# Designing a minibinder against a bacterial nucleotidyltransferase domain

The binder covers a mostly helical surface of its target, a bacterial nucleotidyltransferase domain-containing protein. Nonpolar side chains lie among acidic groups and arginines, with a strand and loops alongside. The binder, 92 residues long, meets this surface with its first and second helices.

Target sequence: MDKQQAINLVRRYADVIRGQFPVRKVVLFGSYAHDTAHEYSDIDVAVLVEHIEGDLLDLEATLFRLGRGVDYRIEPVLREEGHDPSGLTAEILRTGHVVYSAV

Starting binder: QSFYDKLSPKERKELEKRAKKVFKKLKEEGASDEEIDDIIVFVLKKMAKEKGKNSKEALSIALSLLERIKGNEKYKFDYDKVENKLKRYYEQ

The two are predicted to dock like this:
């Protein structure tokens, strides 16, 4: 699977999760974003919301379950837009591929 | 012997409780028996990453947690499949 195919899967994933999460952005990052993916690589997806409401592990597990309906390789991380003390979200946005952005 | 056993009793109890709570909630939300194997792998990887400094420690934690949830008949899953996926993930 190449990068464009991964982008298409992540776009479908964004459509699925928008019904249940207040999504601001969906970003493809990691090996598929850098064209370094191999046969066993996950499709790394950052889901950015304005505020995380609830338990992070529960919410990420729900995002993972929803991803199985699209492609079982999808591995989500849930990030809060505007609160990024580690700088990880900024790095994902800098090096990743924004697939969906809310208005 | 295992890195999991070096965690405090409080830490081990909290990890086990947290894993069981997540799996219960996902079943209540409609996760199928066919989905549950991969969900267990995902959750255990996330929890192990929080505590293990490297792949060897993370694998030890993930496998120990898996063994502790093994007897939970509420979460019918293929133990050998999950164990093999975790080992393959950390041994790449």
């Amino acid at each position: 699977m190449d990068k464009q195919q991964a982008i298409n899967l992540v776009r479908r994933y964004a459509d699925v999760i928008r019904g249940q999460f207040p999504v601001r952005k969906v970003v493809l990052f990691g090996s598929y974003a850098h064209d370094t993916a191999h046969e066993y690589s996950d499709i790394d997806v950052a889901v950015l919301v304005e505020h995380i409401e609830g338990d992070l592990l529960d919410l990420e597990a729900t995002l993972f379950r929803l991803g199985r309906g699209v492609d079982y390789r999808i591995e989500p991380v849930l990030r809060e837009e505007g609160h990024d003390p580690s700088g990880l979200t900024a790095e994902i946005l800098r090096t990743g591929h924004v697939v969906y952005s809310a208005v | 012997q295992s890195f999991y056993d070096k965690l405090s009793p409080k830490e081990r109890k909290e990890l086990e409780k947290r894993a069981k709570k997540v799996f219960k909630k996902l079943k209540e939300e409609g996760a199928s028996d066919e989905e549950i194997d991969d969900i267990i792998v995902f959750v255990l990887k996330k929890m192990a990453k929080e505590k293990g400094k490297n792949s060897k420690e993370a694998l030890s934690i993930a496998l120990s947690l898996l063994e502790r949830i093994k007897g939970n008949e509420k979460y019918k899953f293929d133990y050998d499949k999950v164990e093999n996926k975790l080992k393959r993930y950390y041994e790449q």

Every structure here is predicted, and every binding outcome is computed from those structures rather than measured. Each trial makes replacements in the parent sequence, meaning the best design so far, and is compared with it.

## Where the helices meet

Problem 1. Binder L26 rests on target A61, and binder F42 lies across target E60, A61, F64, E75 and P76. With L26→K and F42→K, is the binder predicted to hold more tightly or more loosely than the parent sequence?

Solution. Far more loosely, and no reliable bound arrangement emerges. Putting charges into nonpolar contacts is probably costly, though this trial cannot divide the blame between the replacements.

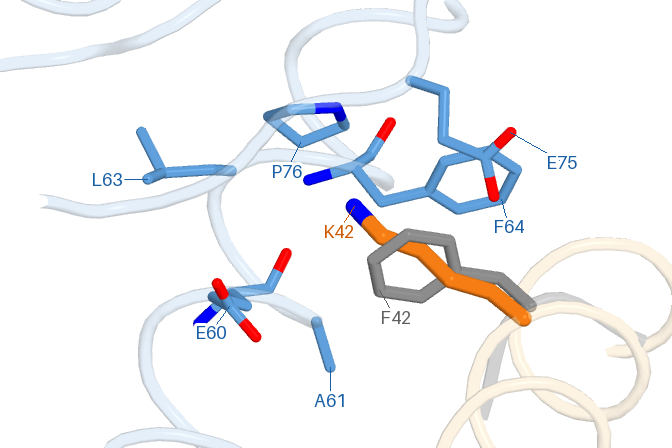
F42→K laid onto the earlier design's pose near target E60, A61, F64, E75 and P76, with the old side chain gray, the new one orange and target residues blue. Only one of the repeated predictions is pictured each time, with dashes for its possible hydrogen bonds; the text counts only contacts that most of the models share.

Problem 2. Binder E29, in the first helix, only grazes target T62 and R65. Tighter or looser predicted binding after E29→Q?

Solution. Tighter, and Q29 enters the parent sequence. Glutamine grazes the same residues, so its contacts do not explain the gain. Shedding a negative charge may suit a target surface that is already rich in acids.

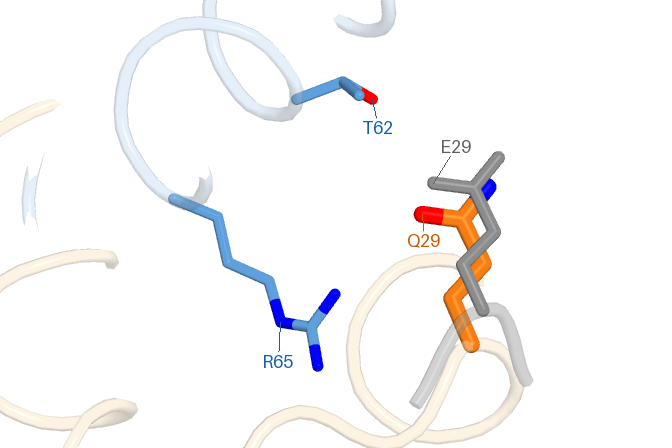
E29→Q beside target T62 and R65.

## Charged side chains at the rim

Problem 3. Binder K25 forms a salt bridge with target D58, and binder E35 forms one with target R65. What outcome is expected from K25→E with E35→Q?

Solution. Binding is likely impaired. Both bridges vanish, with E25 only brushing D58 and Q35 only brushing target R65 and R68. Binder L26 and Q29 gain contacts with R65, apparently too little to offset the lost charge pairing. Neither replacement is tested alone.

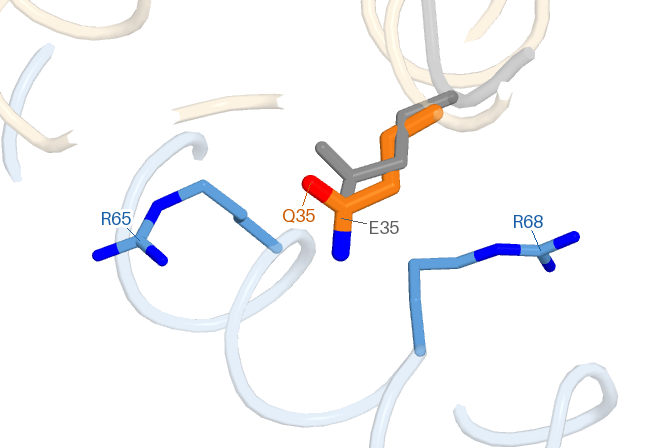
E35→Q beside target R65 and R68.

Problem 4. Binder R18 leans against target L57. Would the R18→W variant be predicted to bind less well than the parent sequence?

Solution. Yes, much less well, with no dependable placement on the target. Tryptophan might seem a good partner for leucine, but its rigid ring may fit poorly, and it removes a positive charge near target D55 and D58.

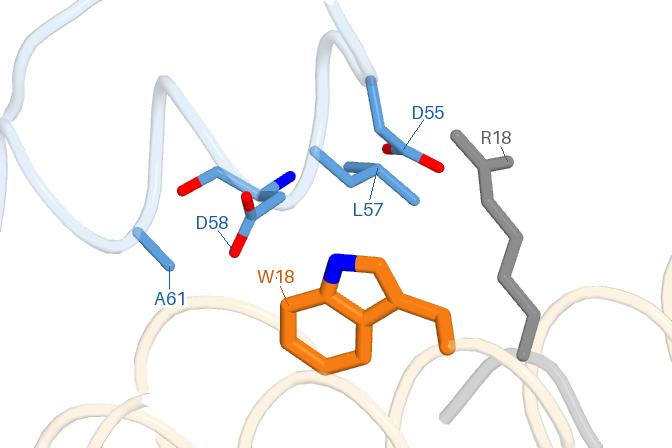
R18→W near target D55, L57, D58 and A61.

## Nonpolar contacts around target F64 and L57

Problem 5. The ring of binder F42 spans target E60, A61, F64, E75 and P76. What affinity change is expected for F42→M?

Solution. A large decrease, and the model finds no convincing complex. Methionine is also nonpolar, but its flexible chain probably cannot stand in for a flat ring against target F64 and P76.

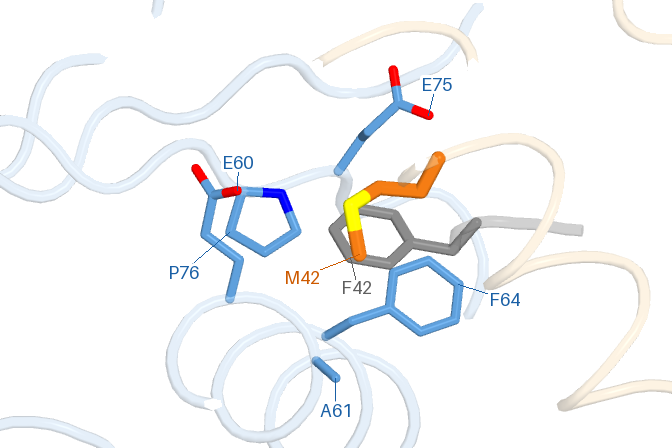
F42→M among target E60, A61, F64, E75 and P76.

Problem 6. Binder V22 touches target L57, while binder E34 has no lasting target contact. Do V22→D and E34→Y together make predicted binding tighter or looser?

Solution. Much looser, with no trustworthy binding geometry. Aspartate is the likelier cause, since it brings a negative charge against target L57 and near D58, but Y34 may contribute.

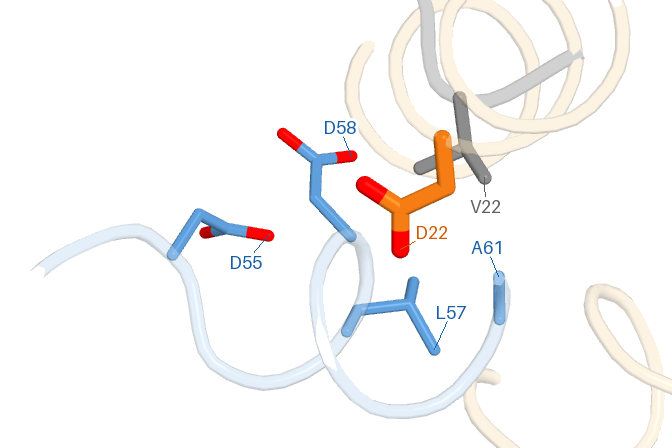
V22→D laid onto the earlier design's pose near target D55, L57, D58 and A61.

Problem 7. Binder V22, against target L57, is now replaced alone. Tighter or looser predicted binding after V22→N?

Solution. Far looser, again without a reliable complex. Asparagine is neutral, so charge cannot be the whole story here. The site may need valine's compact, branched shape and some nonpolar surface facing L57.

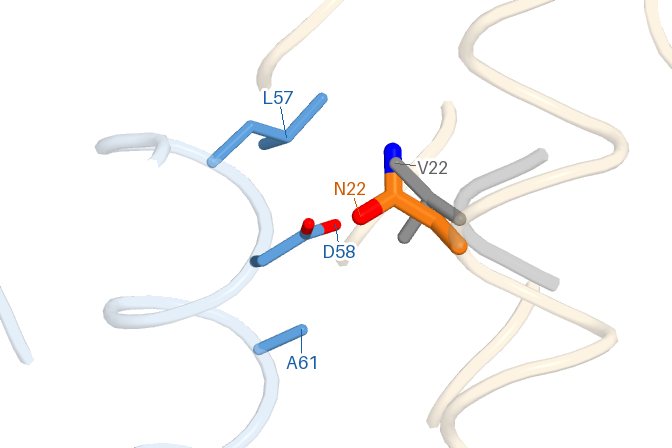
V22→N near target L57, D58 and A61.

## Beside target R65 and R68

Problem 8. Binder E35, in the second helix, pairs with target R65. What is the expected outcome of E35→Y?

Solution. Binding is likely weaker than the parent sequence's. Tyrosine settles against target R68, but a ring lying along an arginine seems a poor exchange for the salt bridge.

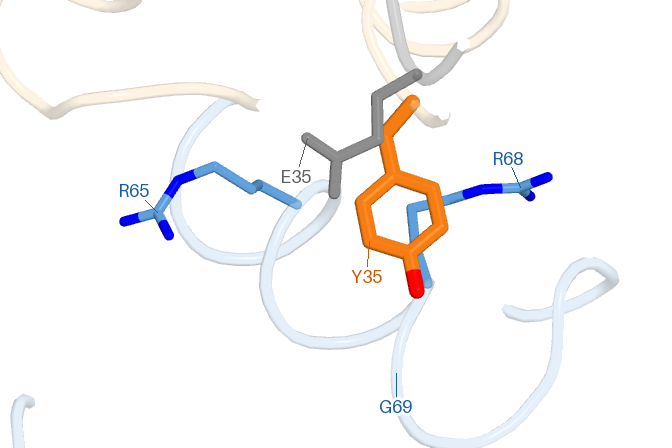
E35→Y near target R65, R68 and G69.

Problem 9. Binder E35 still has its salt bridge to target R65. Would the E35→K variant be expected to bind less well?

Solution. Yes, far less well, and its position on the target becomes uncertain. Lysine removes the bridge and probably adds repulsion from target R65 and R68.

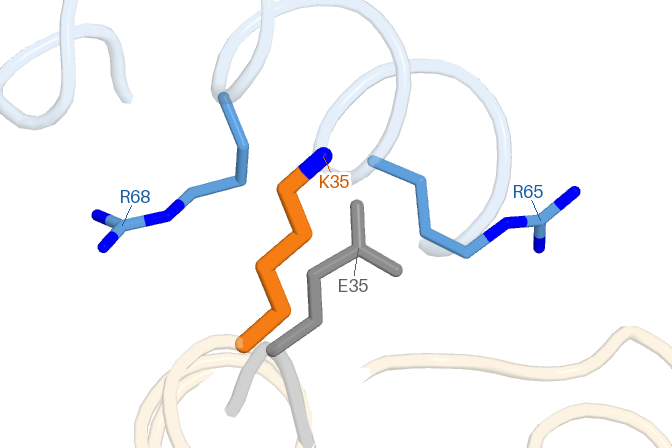
E35→K near target R65 and R68.

## The patch between target F64 and P76

Problem 10. Binder F42 reaches from target E60, A61 and F64 on the helix to E75 and P76 on the strand. What is the expected affinity change for F42→A?

Solution. A steep decrease, with no credible docked structure. A methyl group cannot span that distance and presumably leaves a gap in the interface.

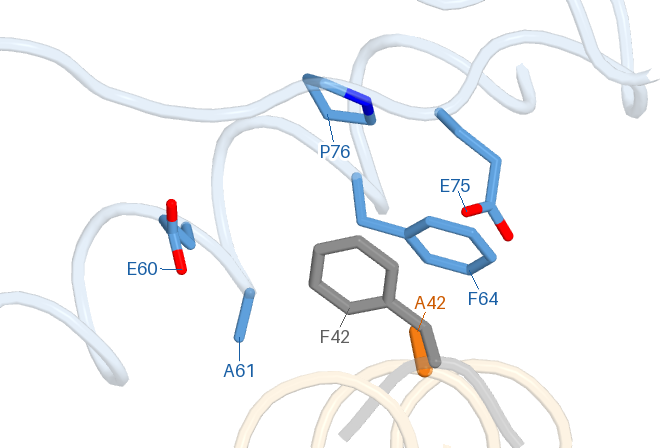
F42→A among target E60, A61, F64, E75 and P76.

Problem 11. Binder F42 covers that same patch around target F64. Is the F42→W variant predicted to bind more tightly or more loosely?

Solution. Far more loosely, and no reliable arrangement appears. Being aromatic is evidently not enough, and the larger double ring may be too wide for this space.

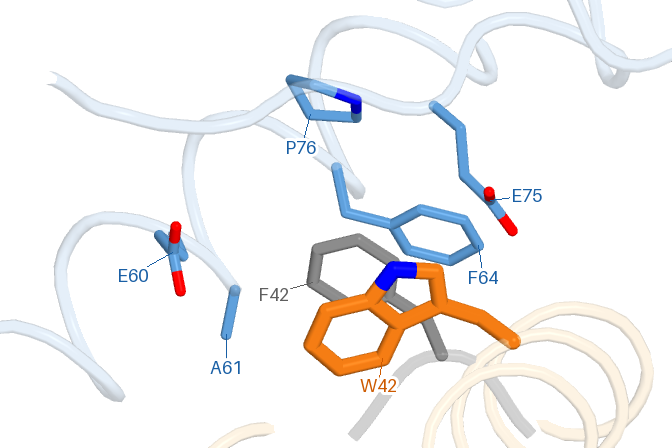
F42→W among target E60, A61, F64, E75 and P76.

## Near target L57 and within the second helix

Problem 12. Binder V22 and M47 touch target L57 from different helices. Tighter or looser predicted binding after V22→T with M47→L?

Solution. Much tighter, and both replacements join the parent sequence. T22 and L47 keep the contact with L57, and T22 adds a hydrogen bond to target D58. Elsewhere in the binder, K21 gains a salt bridge to D58, L26 meets target R65, the Q29 backbone hydrogen-bonds to R65, and R18 leaves L57.

Unlike aspartate or asparagine, threonine keeps valine's shape while offering a hydroxyl, which plausibly suits a spot between a leucine and an acid. Leucine at 47 may also fit more snugly than methionine, so the credit belongs to the pair.

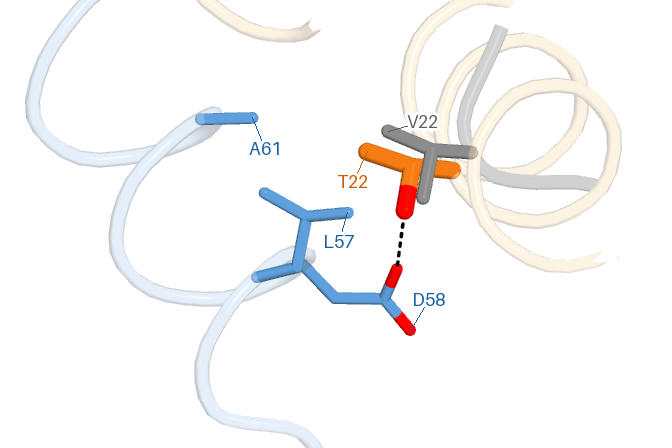
V22→T beside target L57, D58 and A61.

Problem 13. Binder I36 lies in the second helix and makes no consistent target contact. What outcome is expected from I36→M?

Solution. Binding is likely improved, and M36 is carried forward. Methionine makes no consistent target contact either, but binder A31, in the loop between the helices, now rests against target R65. The effect is probably indirect, perhaps a shift in the binder's own packing.

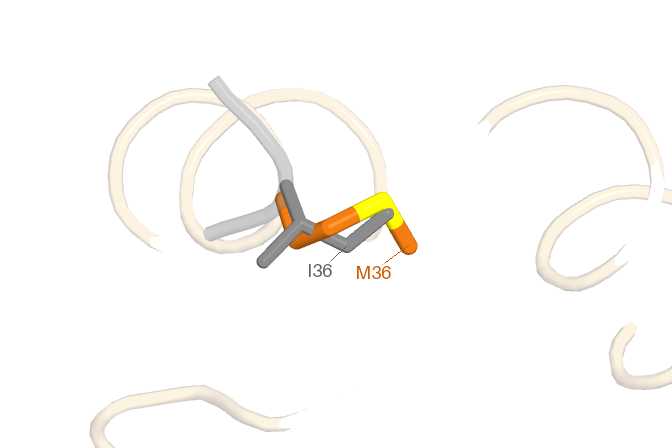
I36→M, with no target residue close enough to be drawn.

## The strand edge and the flanks

Problem 14. Binder F42 covers the patch around target F64, and binder K45 forms salt bridges with target D42 and E75. Would F42→Y with K45→Y be predicted to bind less well?

Solution. Yes, less well. Y42 keeps most of the ring's contacts and hydrogen-bonds to the backbone of target P76, but loses E75. Y45 forms neither bridge and merely skims E75. Binder K46 also loses its own bond to P76 and its packing against target E60. The missing bridges are a plausible cause, though the replacements are not separated.

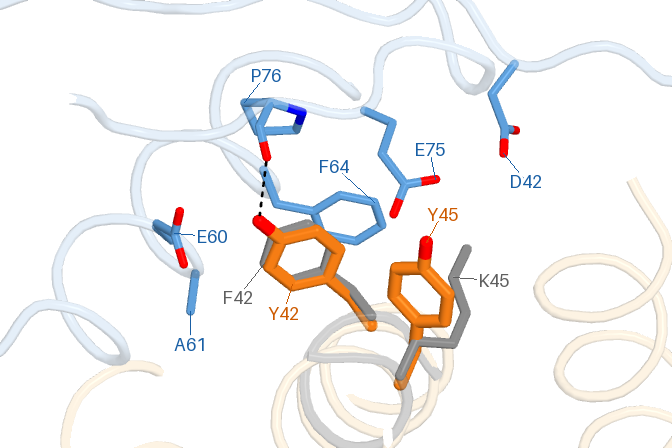
F42→Y and K45→Y near target D42, E60, A61, F64, E75 and P76.

Problem 15. In the present parent sequence, binder E35 lies against target R65 and pairs with its charge. What affinity change is expected for E35→K in this setting?

Solution. A decrease. K35 makes no lasting target contact, consistent with repulsion from the arginines. The backbone bonds from binder Q29 and G30 to R65 disappear, as does the bridge from binder K21 to target D55. New contacts, from binder K25 to target D58 and from Q29 to target T62 and R65, apparently do not compensate.

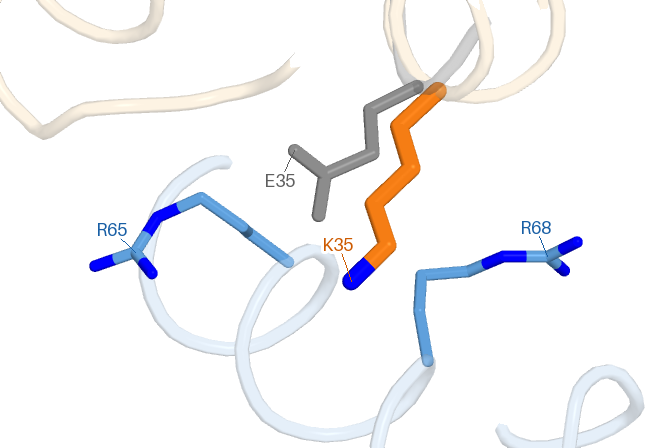
E35→K beside target R65 and R68.

Problem 16. Binder T22 touches target L57 and hydrogen-bonds to target D58. Does T22→L make the modelled binding tighter or looser?

Solution. Far looser. Leucine contacts target L57, D58 and A61 but cannot make the hydrogen bond. Binder K21 loses its bridges to target D55 and D58, while binder K25 trades packing against D58 for a salt bridge. The extra bulk probably disturbs a site better suited to a small residue.

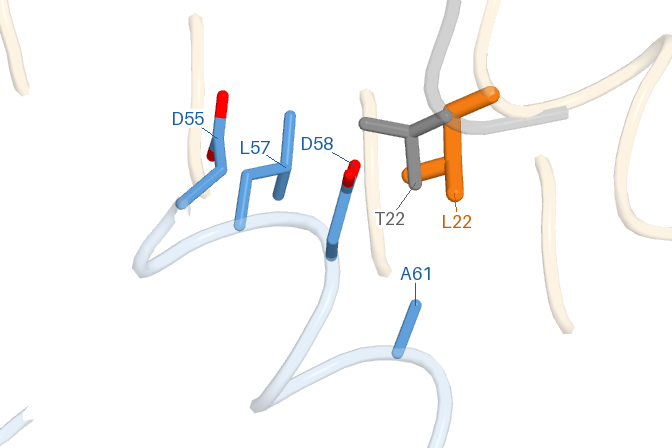
T22→L near target D55, L57, D58 and A61.

Problem 17. Binder E35 rests against target R65 and forms a salt bridge with it. Tighter or looser predicted binding after E35→D?

Solution. Neither, really, so the parent sequence keeps E35. The shorter acid pairs with target R68 instead. The backbones of binder Q29 and G30 release R65, as does A31, while the Q29 side chain reaches target T62 and R65 and binder K25 bridges to target D58. Negative charge seems to matter more here than which arginine receives it.

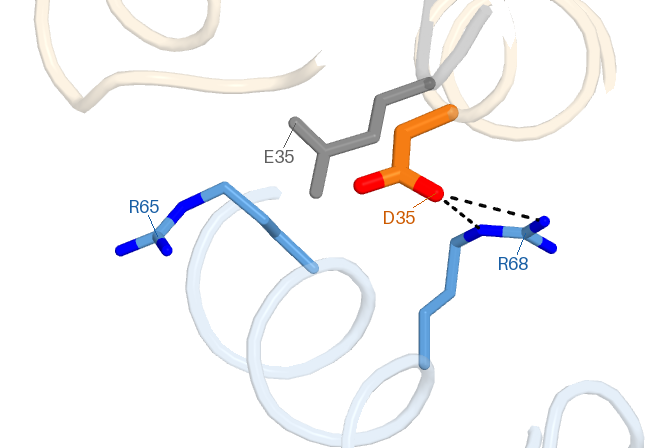
E35→D beside target R65 and R68.

## What this target wants

The best design comes from trial 13 and carries V22→T, E29→Q, I36→M and M47→L. It is predicted to bind far better than the starting binder, with a confidently modelled interface.

Final binder: QSFYDKLSPKERKELEKRAKKTFKKLKEQGASDEEMDDIIVFVLKKLAKEKGKNSKEALSIALSLLERIKGNEKYKFDYDKVENKLKRYYEQ

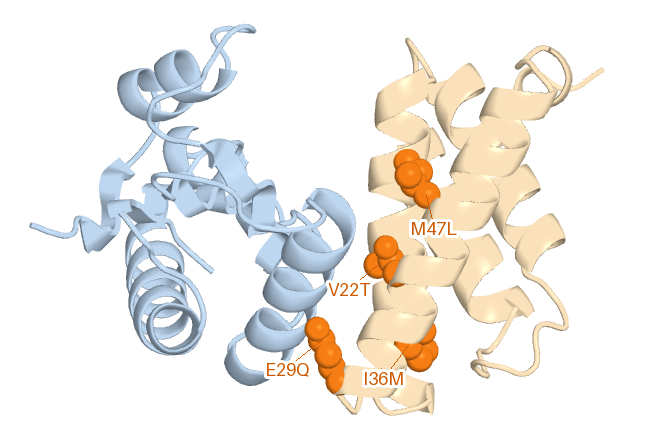
The whole final complex, with the target pale blue, the binder pale orange and the side chains that differ from the start as orange spheres.

At the center, the predictions favor phenylalanine at binder position 42, against target F64 and P76. Nonpolar binder residues surround it, with L26 on target A61, I39 on F64 and R65, and V43 and L47 on L57. Binder position 22 appears to need a small, branched side chain, and threonine, accompanied by L47, does best.

Around the rim, they favor complementary charge. Binder K21 faces target D55 and D58, K45 faces D42 and E75, and K46 faces E60. Acids at binder positions 35 and 38 meet target R65 and R68, with glutamate or aspartate serving at 35. Glutamine is preferred to glutamate at binder position 29, and methionine to isoleucine at 36, away from direct contact.

The predictions argue against alanine, methionine or tryptophan at binder position 42, asparagine or leucine at 22, tryptophan at 18, and lysine or tyrosine at 35. Paired replacements also suggest avoiding new charges in the nonpolar center and keeping the lysines that face the target's acids.